# Recognition of a β-sheet edge in the hydroxylase HNE_1625

The surface covered by this binder is the edge of a β-sheet, flanked by largely hydrophobic side chains and short loops. It belongs to the Fe2OG dioxygenase domain of the PKHD-type hydroxylase HNE_1625 from *Hyphomonas neptunium*.

Target sequence: KFAPPLISCSGEGDAYGLHIDNPVMGKGDARLRTDLSFTLFLSPPESYDGGELEIETVFKTESVKLPAGSMVIYPSTELHRVTPVTSGERFVFVGWIQS

The 94-residue minibinder pairs its second strand with this edge. Its third helix lies to one side, and its first and third strands meet a target loop on the other.

Starting binder sequence: GFLRVIAEVRSLNDVEELVNKLRRVIRFAGSDSQRVKRLFRRLLKAKSMSEVLRIAIQLLMAIGQQLLKHGVHFFIILVWPKGGRIYVYIEAMN

Folding the sequences together gives this model.
Amino acid sequence: KFAPPLISCSGEGDAYGLHIDNPVMGKGDARLRTDLSFTLFLSPPESYDGGELEIETVFKTESVKLPAGSMVIYPSTELHRVTPVTSGERFVFVGWIQS
Amino acid sequence: GFLRVIAEVRSLNDVEELVNKLRRVIRFAGSDSQRVKRLFRRLLKAKSMSEVLRIAIQLLMAIGQQLLKHGVHFFIILVWPKGGRIYVYIEAMN
Repeated sequence: KFAPPLISCSGEGDAYGLHIDNPVMGKGDARLRTDLSFTLFLSPPESYDGGELEIETVFKTESVKLPAGSMVIYPSTELHRVTPVTSGERFVFVGWIQS
Repeated sequence: GFLRVIAEVRSLNDVEELVNKLRRVIRFAGSDSQRVKRLFRRLLKAKSMSEVLRIAIQLLMAIGQQLLKHGVHFFIILVWPKGGRIYVYIEAMN
């Protein structure tokens, strides 16, 4: 079951600081516990500078900047950030899944 | 424990190897679900690479849910370059 996804566009100077995703989304009887986060990369990685998705896993900090059409899936409870975009435009599709 | 799985699917001929590798991840998690079992069966019967991609995405999400349910830390990447082969990368730790 999916929470409503978002298209995110980041340009020069945009960043997203270290955080975890909200563990519960929605209101009242429509509340969903979000278990998994995913990012679907829409921009080719060579079309922008910076904009790495950094995820602090139990293994190491992963830096993720993948070809358009690629996807990363990780627990919603993991700290992550997006490094500043210094040129170009980073388009991604982000979503959340309840188990 | 620690498990790392890397799979490359260039064509339908590689699907059985992908399934075998992903079953190792489910065994590491300790159990599977009916949804995971159905998705493995569908993946083995896929008739095109686009069908493989669609099923693999659903299967990786279902595997992630099983890993999370059983307290297993994980990280999953699916890469599908244009015109292409599918790469799957999974790390898991309990």

Every structure and every effect on binding described here is computed, not measured. Each variant is made from the incumbent, the best binder so far, and compared with it.

## The helix and the paired strand

Mutating Met61 to Leu in the third helix is computed to be favorable. The side chain keeps target Phe38 and Ile97 and exchanges target Phe2 and Met71 for Ile73, while binder Trp80 gains a backbone hydrogen bond to target Ser70. Branched, less flexible leucine may fit this hydrophobic patch better. The variant becomes the incumbent.

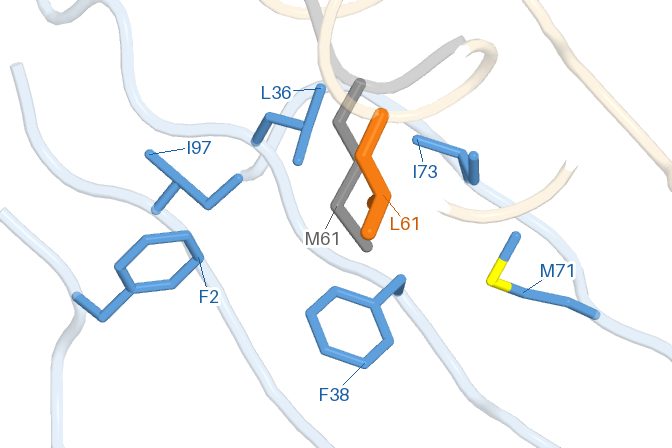
Met61 (old side chain, gray) to Leu (new, orange), with target residues including Phe38, Ile73 and Ile97 in blue. Dashes in these pictures mark polar contacts in a single prediction; only those that persist from model to model count as bonds in the text.

Leu68 to Ser in the helix, together with Ile77 to Pro in the second strand, is predicted to be severely deleterious. Leu68 had rested on target Thr34, Asp35 and Leu36, and Ile77 had grazed target Leu66, Met71 and Val72. The model can no longer place the binder reliably. Serine removes hydrophobic surface and proline tends to disrupt strands, but their effects cannot be separated here.

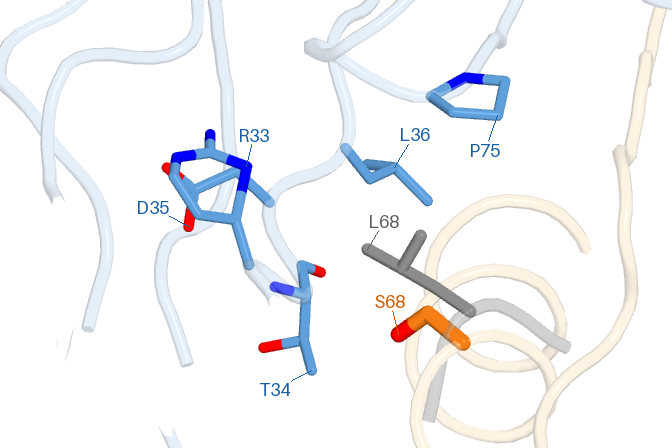
Leu68 to Ser, overlaid on the earlier pose beside target Thr34, Asp35 and Leu36.

## The binder's sheet and its flanks

For Glu91 to Phe in the third strand, the predicted effect is negative. Both side chains lie against target Phe59, and the mutation removes a like charge near target Glu62, so the contacts do not explain the loss.

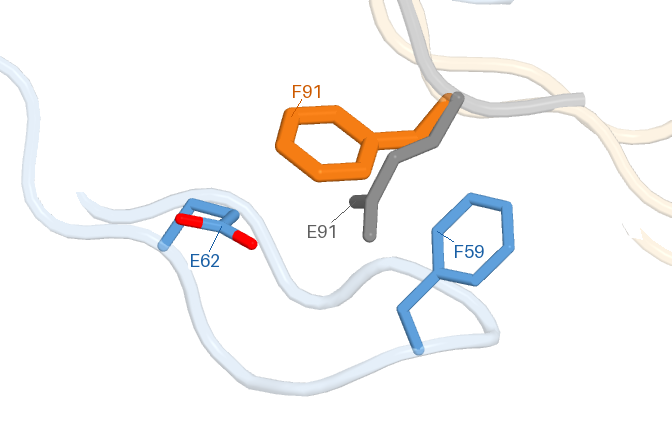
Glu91 to Phe, beside target Phe59 and Glu62.

Phe2 to Ile in the binder's first strand is predicted to destabilize the complex. Phenylalanine sits against target Phe59, which isoleucine scarcely reaches, suggesting that the larger, aromatic side chain is the better partner.

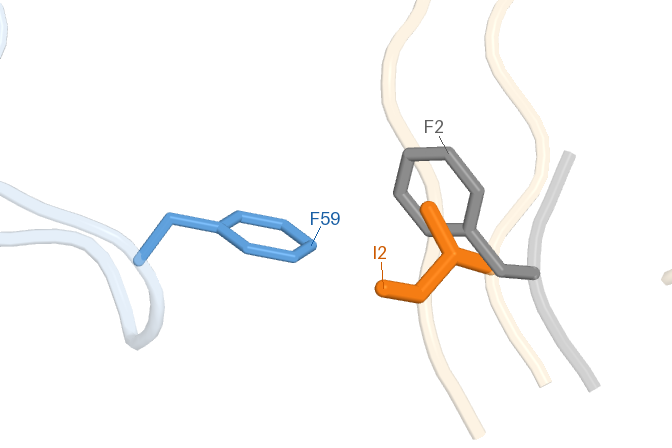
Binder Phe2 to Ile, with target Phe59.

With Leu78 to Phe in the second strand, the design is less likely to bind, by the model. The backbone hydrogen bond to target Met71 persists and the ring adds packing there, but binder Leu61 loses target Phe38 and binder Trp80 loses target Gly69. The extra bulk may displace its neighbors.

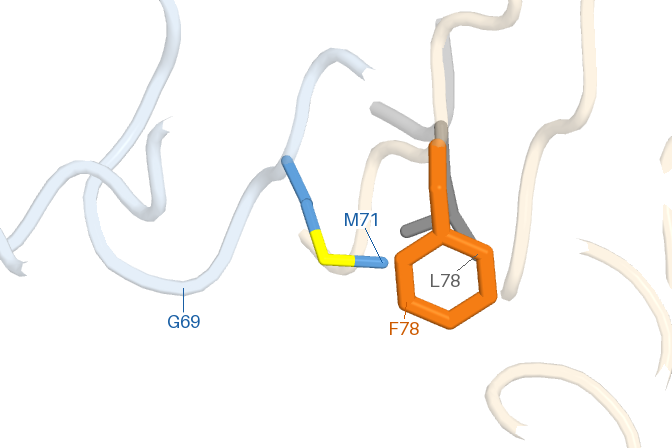
Leu78 to Phe, near target Gly69 and Met71.

## The helix face and the interface rim

Leu61 to Tyr is computed to be strongly unfavorable. Tyrosine keeps target Ile97, reaches Leu36 and hydrogen-bonds to the backbone of Gln98, but gives up Phe38 and Ile73. Binder Ile57 also loses target Met71. The new bond apparently cannot repay the lost hydrophobic fit.

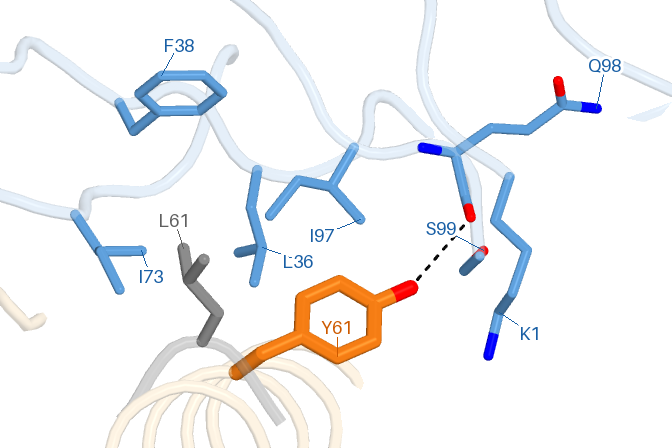
Leu61 to Tyr, among target Leu36, Phe38, Ile73, Ile97 and Gln98.

Trp80 to Gln in the second strand is predicted to be neutral and is not retained. Contact with target Gly69 disappears while the backbone hydrogen bond to target Ser70 survives, so the indole seems to add little in this pose.

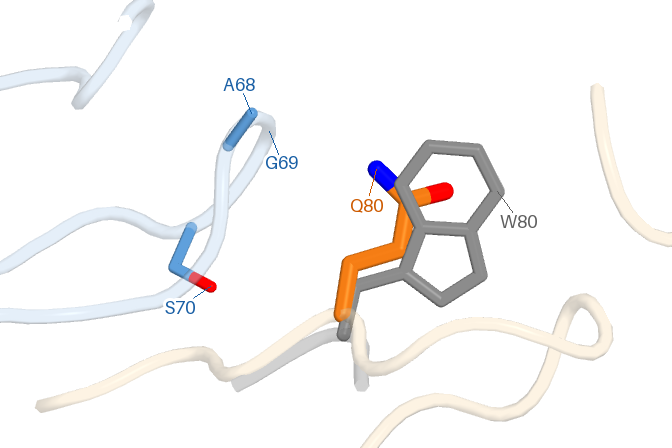
Trp80 to Gln, alongside target Ala68, Gly69 and Ser70.

Leu61 to Trp has a negative predicted effect. The indole touches target Phe2 and Ile97 but, like tyrosine, loses target Phe38 and Ile73. Large aromatic rings appear unable to sit where leucine does.

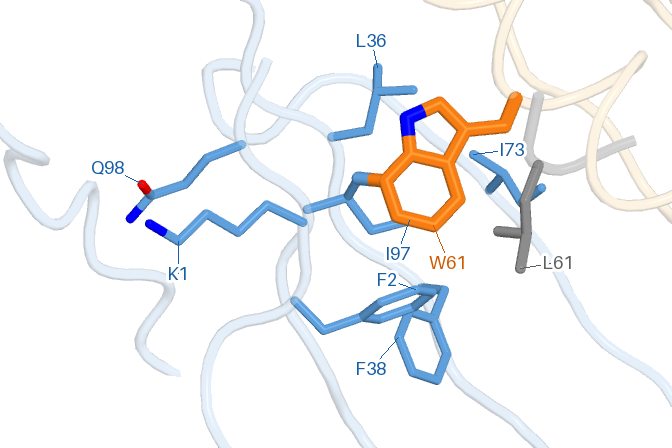
Leu61 to Trp, among target Phe2, Phe38, Ile73 and Ile97.

In the third strand, Met93 to Lys is predicted to be deleterious. Methionine covers target Val58 and Phe59, whereas lysine meets only Phe59. Its compact charged tip may be poorly suited to these nonpolar loop residues.

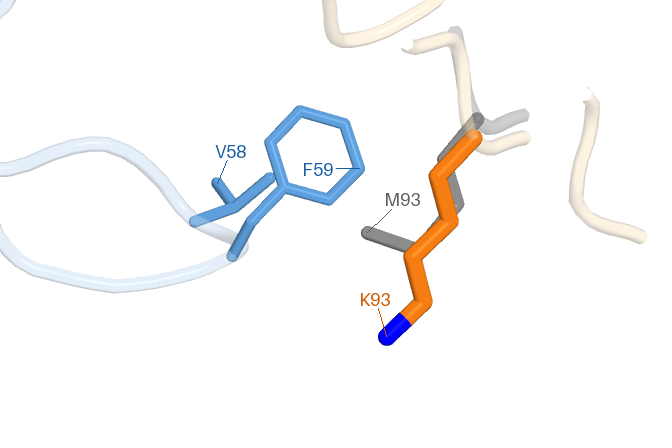
Met93 to Lys, beside target Val58 and Phe59.

Lys69 to Ala in the helix leaves predicted binding about the same. Neither residue makes a lasting contact with the target, and the incumbent stands.

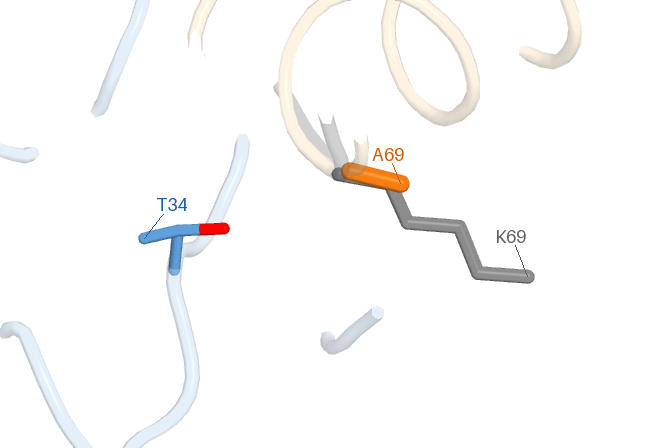
Lys69 to Ala, with target Thr34.

Ile57 to His, also in the helix, is predicted to stabilize the complex. Histidine preserves the contact with target Met71 and adds a hydrogen bond to the backbone of target Gly69. The benefit plausibly comes from gaining a polar bond without sacrificing packing. His57 joins Leu61 in the incumbent.

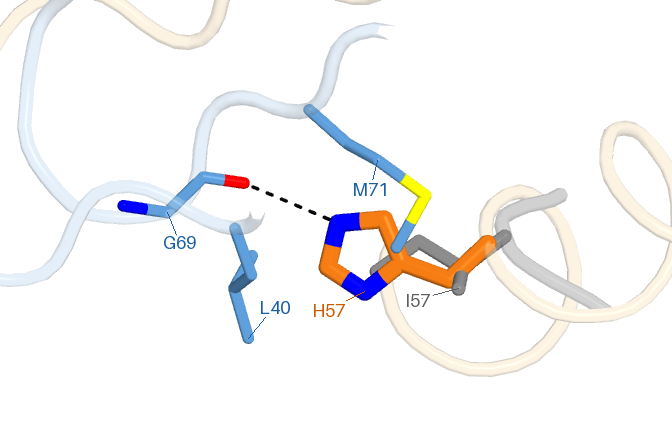
Ile57 to His, near target Leu40, Gly69 and Met71.

## The strand edge and the adjoining loop

Ile76 to Ala in the second strand is computed to be unfavorable. The backbone still hydrogen-bonds with target Ile73, but the side chain no longer packs against it. Strand pairing here seems to need hydrophobic support.

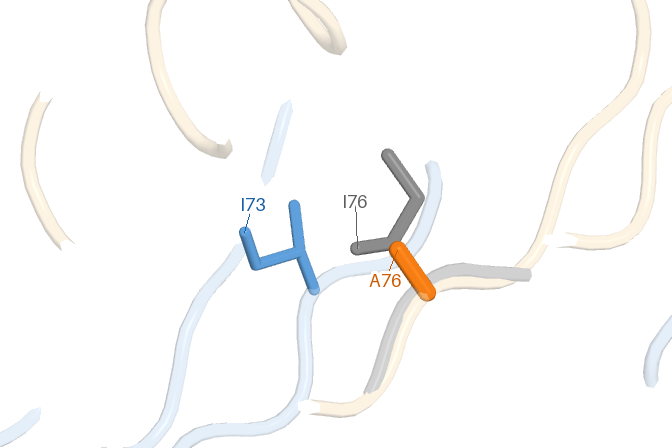
Ile76 to Ala, opposite target Ile73.

Ile76 to Lys makes binding less likely, by the model. Lysine forms a salt bridge with target Glu62, but the binder moves, and this position loses both its packing and its backbone bond with target Ile73. The ion pair appears to be a poor exchange.

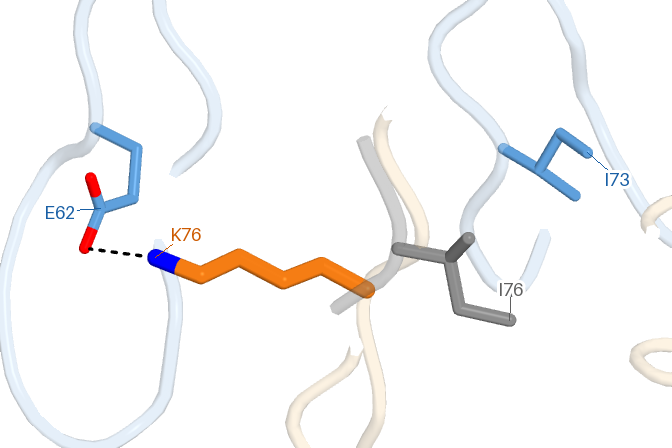
Ile76 to Lys, with target Glu62 and Ile73.

Met93 to Arg is predicted to be neutral, and methionine stays. Like lysine, arginine keeps target Phe59 and loses Val58, so that loss alone cannot explain the lysine result. Rearrangement nearby may compensate, as binder Phe74 moves onto target Val58 and binder Phe75 onto target Leu36.

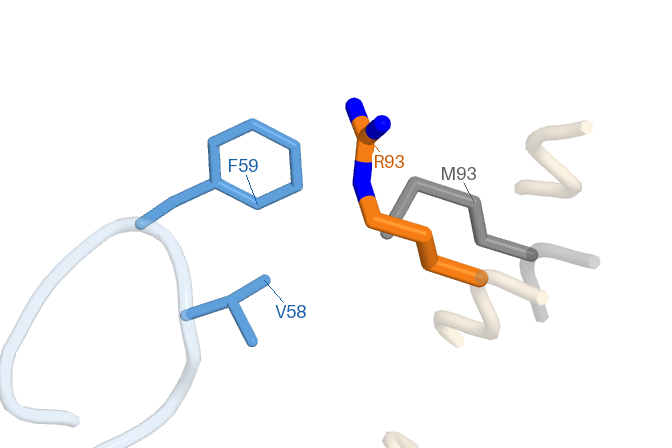
Met93 to Arg, beside target Val58 and Phe59.

Combining Leu61 to Ala with Phe74 to Arg has little net computed effect. In the altered pose, alanine only brushes the patch that leucine filled. Position 74 leaves target Leu36, Ile73, Tyr74 and Pro75 for target Val58 and a salt bridge with Glu78. A gain may be offsetting a loss, though neither mutation is tested alone. Neither is carried forward.

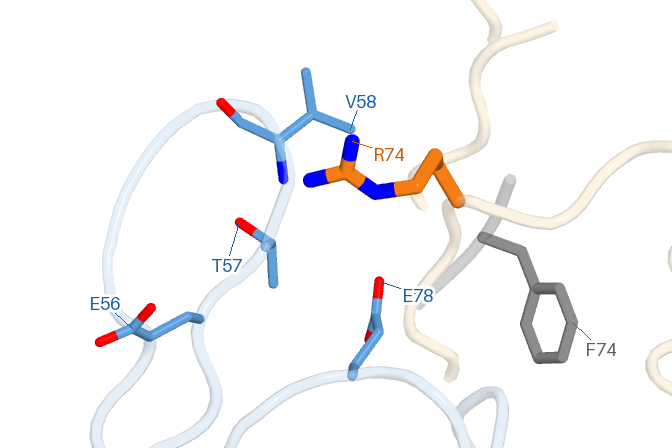
Phe74 to Arg near target Val58 and Glu78, with the old binder overlaid on the new pose.

Phe74 to His, paired with Tyr89 to Arg in the third strand, is predicted to be beneficial. His74 lies on target Val58, while binder Phe75 takes over the contacts with target Leu36 and Tyr74. Tyr89 had no steady partner, whereas Arg89 forms a salt bridge with target Glu62, despite the like charge of target Lys60 nearby. The repacking, the ion pair or both may be responsible. Both mutations enter the incumbent.

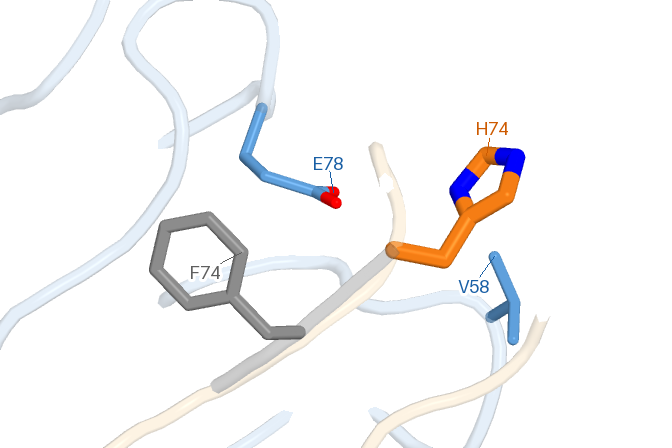
Phe74 to His near target Val58 and Glu78, with the old binder overlaid on the new pose.

For His74 to Asn, the prediction is essentially unchanged. Both side chains touch target Val58, suggesting that this contact needs no ring. Histidine is kept.

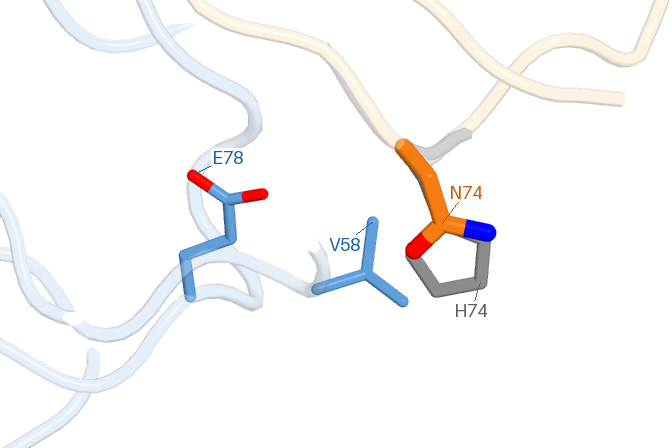
His74 to Asn, with target Val58 and Glu78.

Phe75 to Leu is computed to be neutral and is not adopted. Leucine retains target Pro75 but loses target Leu36 and Tyr74. New contacts from binder His74 to target Thr57 and Phe59 may make up the difference.

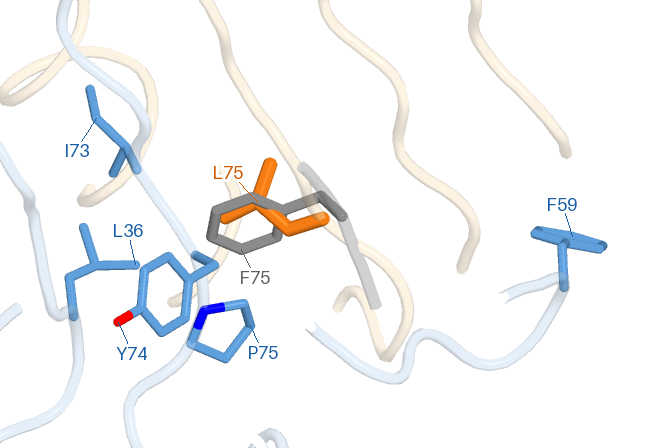
Phe75 to Leu, near target Leu36, Tyr74 and Pro75.

## The interface as a whole

The best design overall carries Ile57 to His, Met61 to Leu, Phe74 to His and Tyr89 to Arg. By the model, it is far more likely to bind than the starting design, and its interface is predicted with confidence.

Final binder sequence: GFLRVIAEVRSLNDVEELVNKLRRVIRFAGSDSQRVKRLFRRLLKAKSMSEVLRIAHQLLLAIGQQLLKHGVHHFIILVWPKGGRIYVRIEAMN

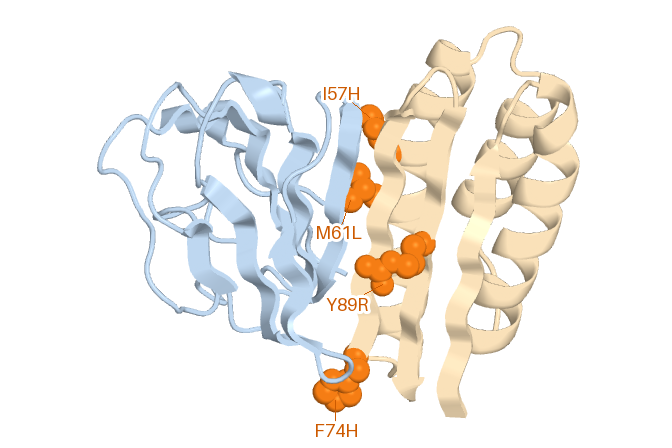
The final complex, with the target pale blue, the binder pale orange and side chains that differ from the start as orange spheres.

The modelled strand pairing has slipped by one residue. Target Ile73 and Met71 now make backbone hydrogen bonds with binder Ile77 and Val79, in place of Ile76 and Leu78. Lessons from the earlier pairing may therefore not transfer exactly.

On this target, the predictions favor a largely hydrophobic binder strand paired with the sheet edge, with isoleucine preferred to alanine or lysine at 76. In the binder's helix, they favor a medium-sized aliphatic residue at 61 and, at 57, one that both packs and hydrogen-bonds. Against the target's Val58–Phe59 loop, they favor an aromatic ring at binder position 2 and methionine or arginine at 93. A polar residue at binder position 74 is favored in combination with Arg89, which faces target Glu62. Binder positions 69, 75 and 80 tolerate the substitutions tried.

The predictions disfavor bulky aromatics at binder positions 61, 78 and 91, lysine at 93, and serine at 68 combined with proline at 77. They also argue against adding a hydrogen bond or salt bridge at the expense of close packing around target Ile73.